Supplementary Note: Sequence changes in a nanobody directed at soluble cytochrome b562

The target is soluble cytochrome b562; the chain modelled may be one domain of it.

Target sequence: MKRLSSALLPLLAVLLTAPATARDLSEDMDMIAANYSAVLHADNPDTLKQALADMHAAAKDAREATPPKLRGQAPDSPQMQDYRRGIDTLLGQIEQAQTRVDHGDVQGAKQIAGHFKQTRDENHAKFR

Starting nanobody, the first baseline, numbered like the target sequentially along the chain shown: EVQLVESGGGLVQAGGSLRLSCVASGIIIEDDTIAWYRQPPGNERDWVATIINRYVLRADSVKGRFTVSRDNAKNTLYLQMNSLEPEDTATYYCWDQDDEIWGQGTLVTVSS

The structures and the effects on binding described here are computed, the latter from how a structure prediction model rates each interface, and none of them has been measured.

The first mutant carries D31I, in CDR1. With D31I, this binder is predicted to grip the target worse. In the baseline, D31 has no steady contact with the target, so no specific interaction is removed. With I31 in its place, the model no longer settles on a confident placement of the residue against the target. The change swaps a charged side chain for a greasy one, which may suit a position without a target partner poorly, but the contacts themselves do not explain the loss. The baseline stays as it is.

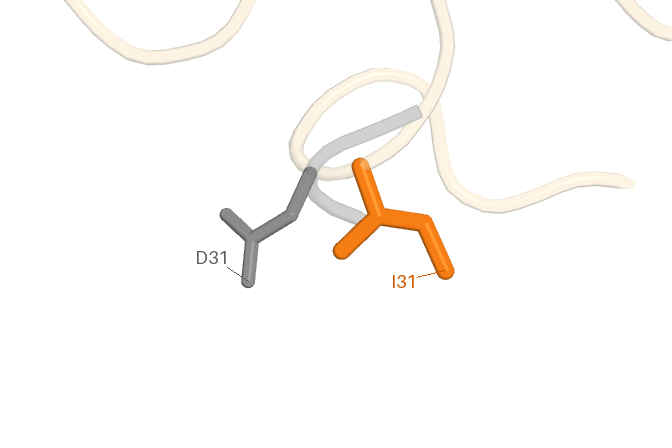
Close-up of the binder's D31I change, with the old side chain in gray and the new one in orange; target residues would be blue, but none is close enough to be drawn. Here and below, any dashes link polar atoms that lie close in one sampled model; the text counts only contacts that most of the models share.

The next mutant combines T33V in CDR1 with T50S and L57M in CDR2. Variant T33V/T50S/L57M has a predicted target affinity lower than that of the baseline. Before the changes, T33 makes only marginal contact with the target's A33 and S37, T50 rests against A34 and S37, and L57 lies against A34 and N35. Afterwards V33 packs on A33, M57 keeps the contacts of L57, and S50 hydrogen-bonds to S37 but no longer packs on A34. The smaller serine plausibly gives up useful contact there, though with the changes made together none can be singled out. The baseline is unchanged.

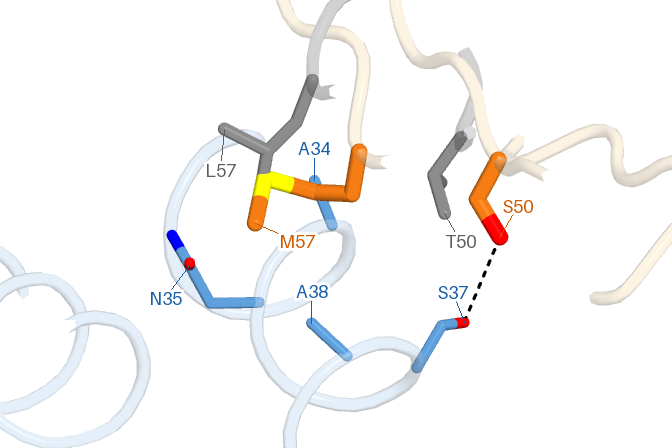
Close-up of the L57M and T50S changes in the binder, with target residues A34, N35, S37 and A38.

Q97M alters a single residue in CDR3. What Q97M does, basically, is boost binding, according to the prediction. In the baseline, Q97 packs on the target's Y36 and hydrogen-bonds to S37. M97 keeps the contact with Y36 and packs on S37 instead of hydrogen-bonding to it. Elsewhere, the binder's T50 gains a hydrogen bond to S37, while W47 loses its packing on that residue. A likely reason for the gain is that methionine, being less polar than glutamine, is better suited to lying against the aromatic ring of Y36. Q97M is carried forward into the new baseline.

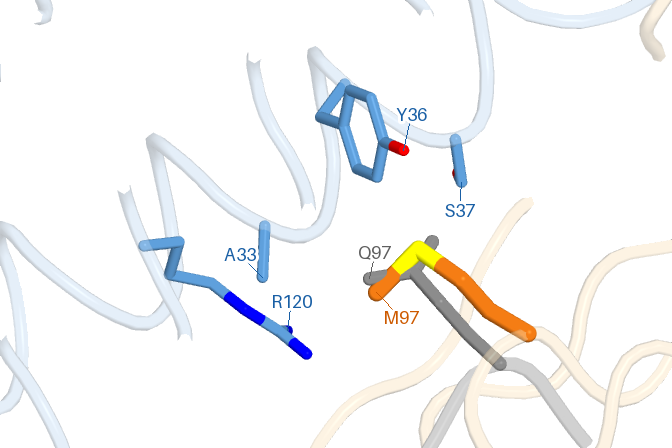
Close-up of the binder's Q97M change, with target residues A33, Y36, S37 and R120.

From this baseline, a mutant combines T50F and L57G in CDR2 with M97L in CDR3. The effect of T50F/L57G/M97L on binding is predicted to be strongly detrimental. The baseline has T50 packed on A34 and hydrogen-bonded to S37, L57 packed on A34 and N35, and M97 packed on Y36 and S37. None of the three replacements is placed confidently against the target. Phenylalanine is much bulkier than threonine and cannot form its side-chain hydrogen bond, while glycine has no side chain to replace that of leucine; either could contribute, and the combination does not separate them from M97L. The baseline keeps T50, L57 and M97.

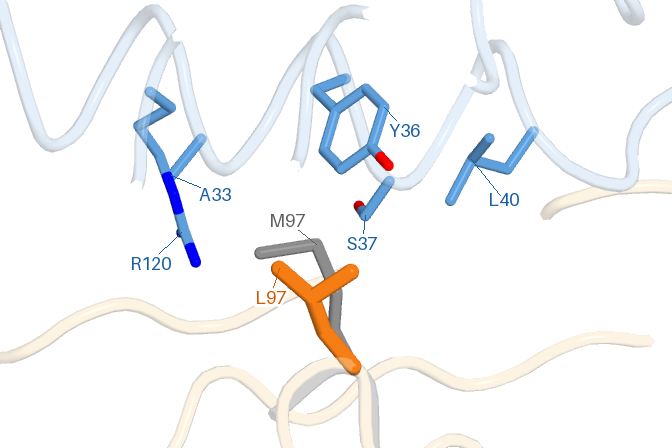
Close-up of the binder's M97L change, with the variant laid onto the earlier design's pose and target residues A33, Y36, S37, L40 and R120.

D99N is a single change in CDR3. The binder carrying D99N is predicted to outperform the baseline in binding the target. Neither D99 nor N99 has a steady contact with the target, so the effect does not come from a new interaction at this position. The one gain recorded is at framework residue Y37, which now hydrogen-bonds to the backbone of the target's A38. The change removes a negative charge while keeping a polar side chain of similar size, but how that would improve the interface is not clear from the contacts. D99N joins Q97M in the baseline.

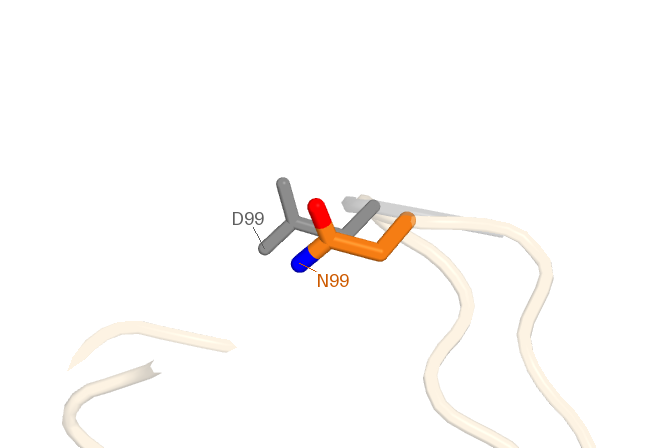
Close-up of the binder's D99N change, with no target residue close enough to be drawn.

The following mutant carries I29V and D32E in CDR1 and V56R in CDR2. With I29V/D32E/V56R, this binder is predicted to grip the target far worse. None of the three original residues has a steady contact with the target, and neither do their replacements. The only loss recorded is the packing of the binder's M97 on S37. I29V and D32E are modest changes in size, whereas V56R introduces a long, positively charged side chain, but the test does not show which of them matters. The contacts account for little of so large a drop. The baseline remains in place.

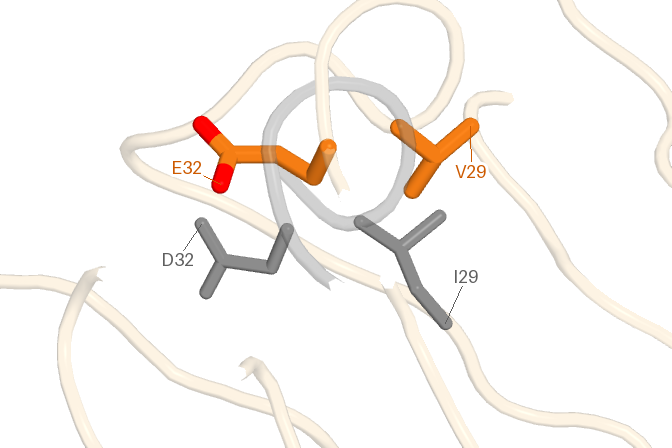
Close-up of the I29V and D32E changes in the binder, with no target residue close enough to be drawn.

Another mutant joins D32E and I34L, both in CDR1, to I52T in CDR2. Variant D32E/I34L/I52T has a predicted target affinity far lower than that of the baseline. Positions 32 and 34 lack steady target contacts before and after. I52 packs on the target's D30, and T52 packs on both D30 and A34. The larger shift is at the binder's R54, which now packs on and hydrogen-bonds to S26 and forms a salt bridge with D30. Meanwhile Y37 loses hydrogen bonds to the backbone of A38 and H41 and its packing on A42. The charge attraction at R54 may favor a poorer arrangement overall. The baseline is retained.

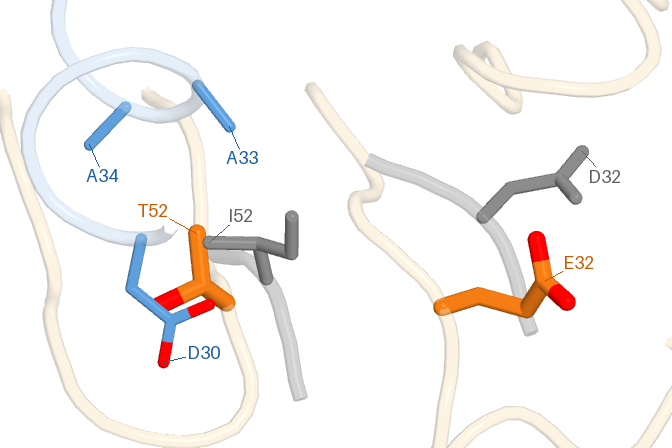
Close-up of the I52T and D32E changes in the binder, with target residues D30, A33 and A34.

The next combination is T33S in CDR1 with I52E and Y55V in CDR2. What T33S/I52E/Y55V does, basically, is sharply reduce binding, as the model sees it. In the baseline, T33 only grazes S37, I52 packs on D30, and Y55 lies against D30, M31 and A34. None of the new side chains has a confident position at the interface. The likeliest problem is E52, which would bring a negative charge to a spot beside the target's equally negative D30, though the loss of the tyrosine ring at 55 could also contribute. The baseline is not updated.

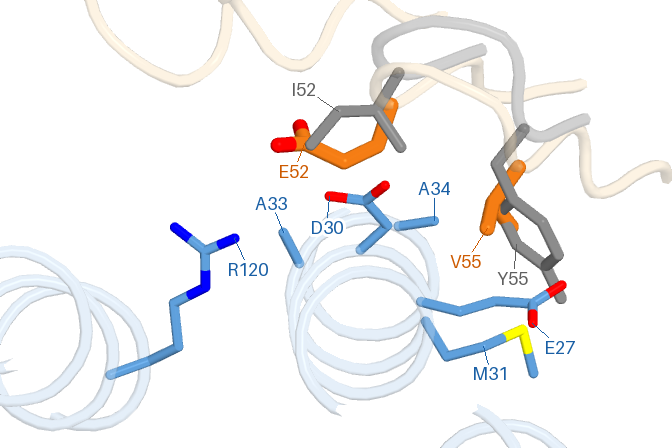
Close-up of the I52E and Y55V changes in the binder, with target residues E27, D30, M31, A33, A34 and R120.

I52T is now tested by itself in CDR2. The effect of I52T on binding is predicted to be strongly detrimental. As in the earlier combination, T52 packs on D30 and also on A34, where I52 packs on D30 alone. R54 again finds acidic partners, this time forming salt bridges with the target's D24 and E27 and packing on E27. Y37 again gives up its hydrogen bonds to the backbone of A38 and H41 and its packing on A42. The repeated pattern suggests that R54's attraction to acidic residues comes at the expense of the contacts made by Y37. I52 stays in the baseline.

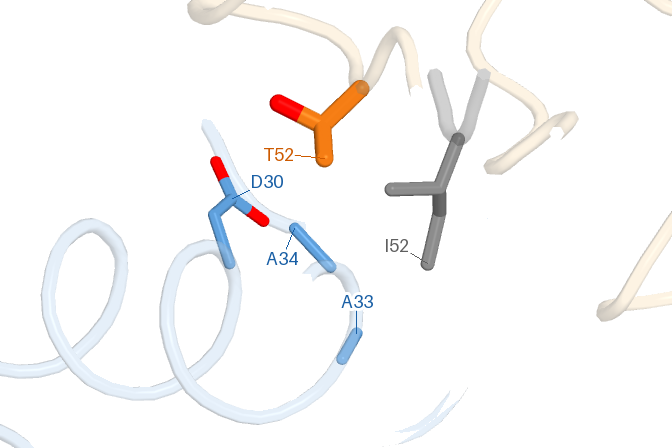
Close-up of the binder's I52T change, with target residues D30, A33 and A34.

A35I enlarges a small side chain in CDR1. The binder carrying A35I is predicted to underperform the baseline by a wide margin in binding the target. A35 makes marginal contact with S37, while I35 packs on it, and the binder's pose shifts. Y37 gains a hydrogen bond to H41 itself but loses those to the backbone of S37, A38 and H41. W47 now packs on H41, and M97 on A33. Isoleucine is much bulkier than alanine, so it probably forces the binder out of its earlier arrangement, and the new contacts do not make up for that. The baseline keeps A35.

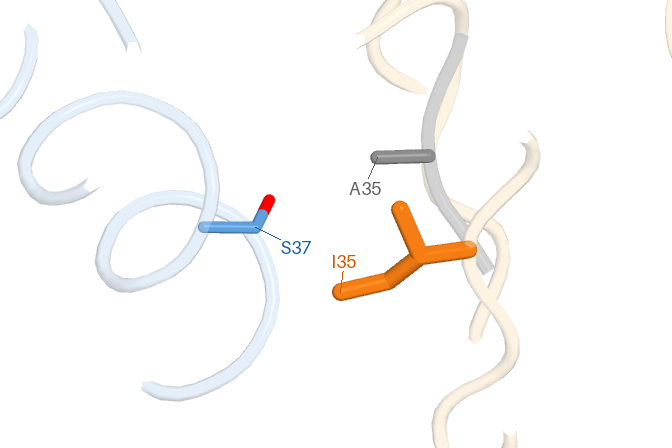
Close-up of the binder's A35I change, with target residue S37.

I52L replaces one greasy CDR2 side chain with another of the same size. With I52L, this binder is predicted to grip the target worse. Both I52 and L52 pack on the target's D30, and no other contact is recorded as gained or lost. The two side chains differ in shape, isoleucine branching closer to the backbone, and that may matter here, but the listed contacts do not explain the drop. The baseline still has I52.

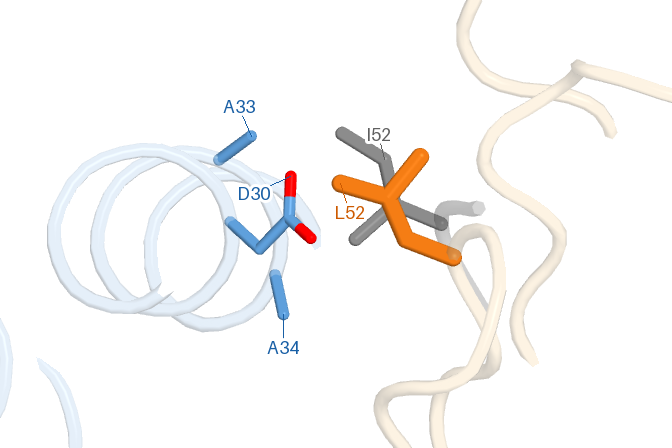
Close-up of the binder's I52L change, with target residues D30, A33 and A34.

The next mutant combines D32E in CDR1 with I52T and R54D in CDR2. Variant D32E/I52T/R54D has a predicted target affinity higher than that of the baseline. T52 packs on D30, as I52 does, while positions 32 and 54 lack steady target contacts before and after. Elsewhere, the binder's D98 gains a salt bridge with K117. When I52T is made with R54 still present, that arginine pairs with acidic target residues and binding is predicted to fall; D54 cannot form those pairs, which may be why T52 is tolerated here. D32E is also present, so the credit cannot be assigned to one change. All three are carried forward, alongside Q97M and D99N.

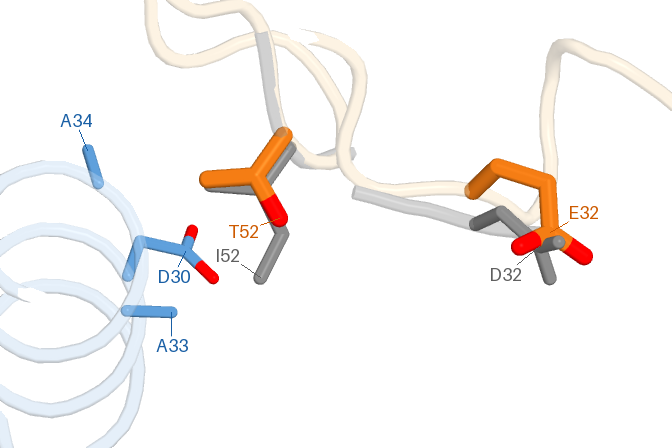
Close-up of the I52T and D32E changes in the binder, with target residues D30, A33 and A34.

Y55G strips the side chain from a CDR2 tyrosine. What Y55G does, basically, is greatly reduce binding in the prediction. In the baseline, Y55 packs on the target's D30, M31 and A34. With G55, no confident placement at the interface is found. Because this is a single change, the loss can be tied to position 55: glycine offers no side chain to replace the broad aromatic surface of tyrosine. The baseline keeps Y55.

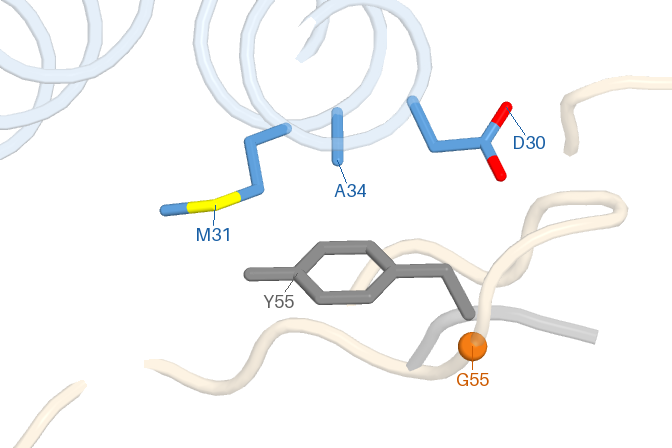
Close-up of the binder's Y55G change, with the variant laid onto the earlier design's pose and target residues D30, M31 and A34.

The following mutant combines R58Y in CDR2 with M97Q and N99S in CDR3. The effect of R58Y/M97Q/N99S on binding is predicted to be strongly detrimental. Positions 58 and 99 have no steady target contact in either version. M97 packs on Y36 and S37, whereas Q97 keeps only Y36. Y37 also loses its hydrogen bond to the backbone of H41 and its packing on A42, and D46 loses its packing on N44. The return of the more polar glutamine at 97 is a plausible contributor, in line with the gain predicted for Q97M, but the other two changes may share the blame. The baseline is kept.

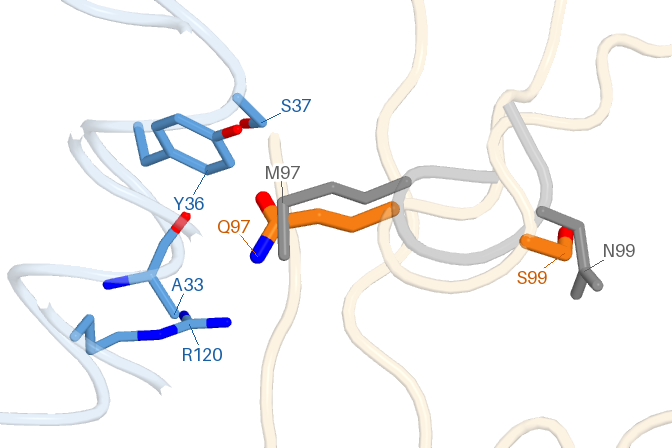
Close-up of the M97Q and N99S changes in the binder, with target residues A33, Y36, S37 and R120.

T50I is a single change in CDR2. The binder carrying T50I is predicted to fall far short of the baseline in binding the target. T50 both packs on A34 and hydrogen-bonds to S37; I50 has no confident placement. Isoleucine is greasy and somewhat larger than threonine, and it lacks the hydroxyl needed for a side-chain hydrogen bond. Losing that polar contact with S37 is the likely cost. T50 remains in the baseline.

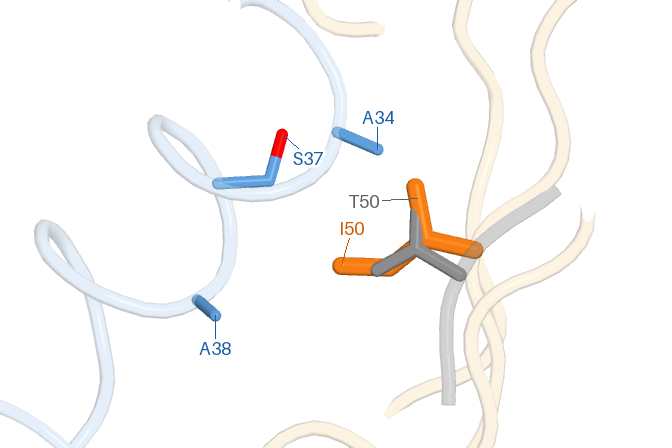
Close-up of the binder's T50I change, with target residues A34, S37 and A38.

Three CDR2 changes come together in T52K/Y55V/L57Y. With T52K/Y55V/L57Y, this binder is predicted to grip the target far worse. The baseline packs T52 on D30, Y55 on D30, M31 and A34, and L57 on A34 and N35. None of the replacements is confidently placed. K52 could in principle attract D30 through opposite charge, but any such benefit does not rescue the mutant. Valine gives up the aromatic ring at 55, and tyrosine is considerably larger than leucine at 57, so either may contribute. The baseline is unaltered.

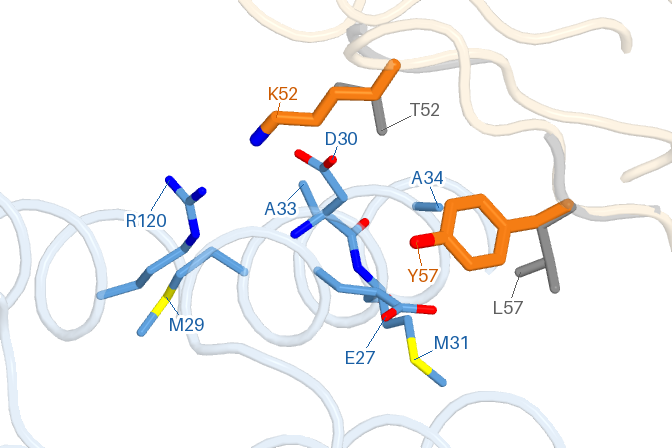
Close-up of the L57Y and T52K changes in the binder, with the variant laid onto the earlier design's pose and target residues E27, M29, D30, M31, A33, A34 and R120.

L57S changes the same CDR2 position alone. Variant L57S has a predicted target affinity far lower than that of the baseline. L57 packs on A34 and N35; S57 instead hydrogen-bonds to N35. The backbones of R58 and D60 gain hydrogen bonds to the target's Q50, and D60 packs on it. Against this, Y37 loses its hydrogen bond to the backbone of H41 and its packing on A42, and D98 loses its salt bridge with K117. Serine is small and polar, so it probably cannot replace leucine's greasy contact with A34. The baseline keeps L57.

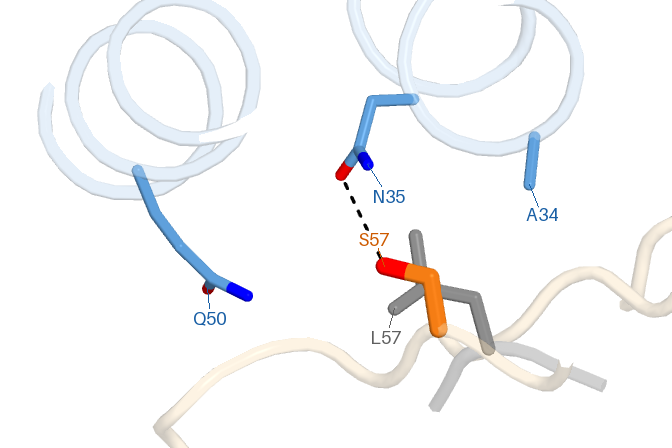
Close-up of the binder's L57S change, with target residues A34, N35 and Q50.

The best design overall is therefore the baseline carrying D32E/I52T/R54D/Q97M/D99N, predicted to bind far better than the starting nanobody.

Final nanobody: EVQLVESGGGLVQAGGSLRLSCVASGIIIEDETIAWYRQPPGNERDWVATITNDYVLRADSVKGRFTVSRDNAKNTLYLQMNSLEPEDTATYYCWDMDNEIWGQGTLVTVSS

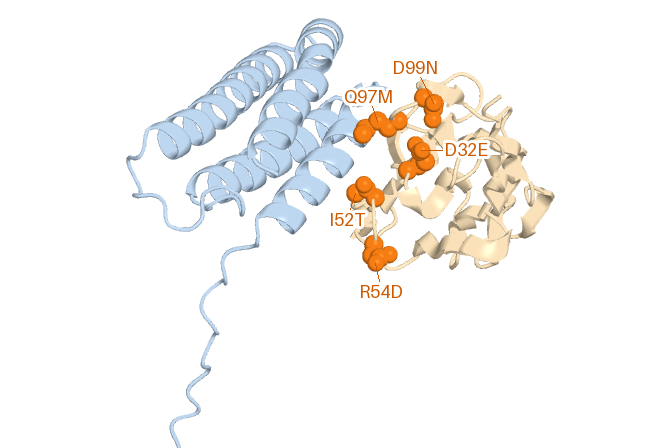
The whole final complex, with the target in pale blue, the binder in pale orange and the side chains that differ from the start as orange spheres.

Taken together, the predictions favor a binder that fits closely against the target's helical stretch from D30 to L40 and the adjoining loop at H41 to N44. In CDR2, position 50 favors a small side chain that can both pack on A34 and hydrogen-bond to S37; threonine does this, and isoleucine alone costs heavily. Position 55 favors a tyrosine against D30, M31 and A34, and position 57 a leucine against A34 and N35, since glycine at 55 and serine at 57 each fail badly alone. In CDR3, methionine at 97 is preferred to glutamine against Y36 and S37, while leucine there is tested only among other changes.

Position 52 depends on its surroundings. Threonine is predicted to be harmful while R54 is present but acceptable in the combination with R54D and D32E, so an arginine at 54 that can reach the target's acidic residues is best avoided beside T52. Position 35 favors a small residue. D31I is unfavorable and D99N favorable, although neither position has a steady target contact and the reasons remain open. Y37, W47, W95 and W102 also line the final interface, and D98 pairs with K117; none of these is varied here, so keeping them is a cautious choice rather than a tested one.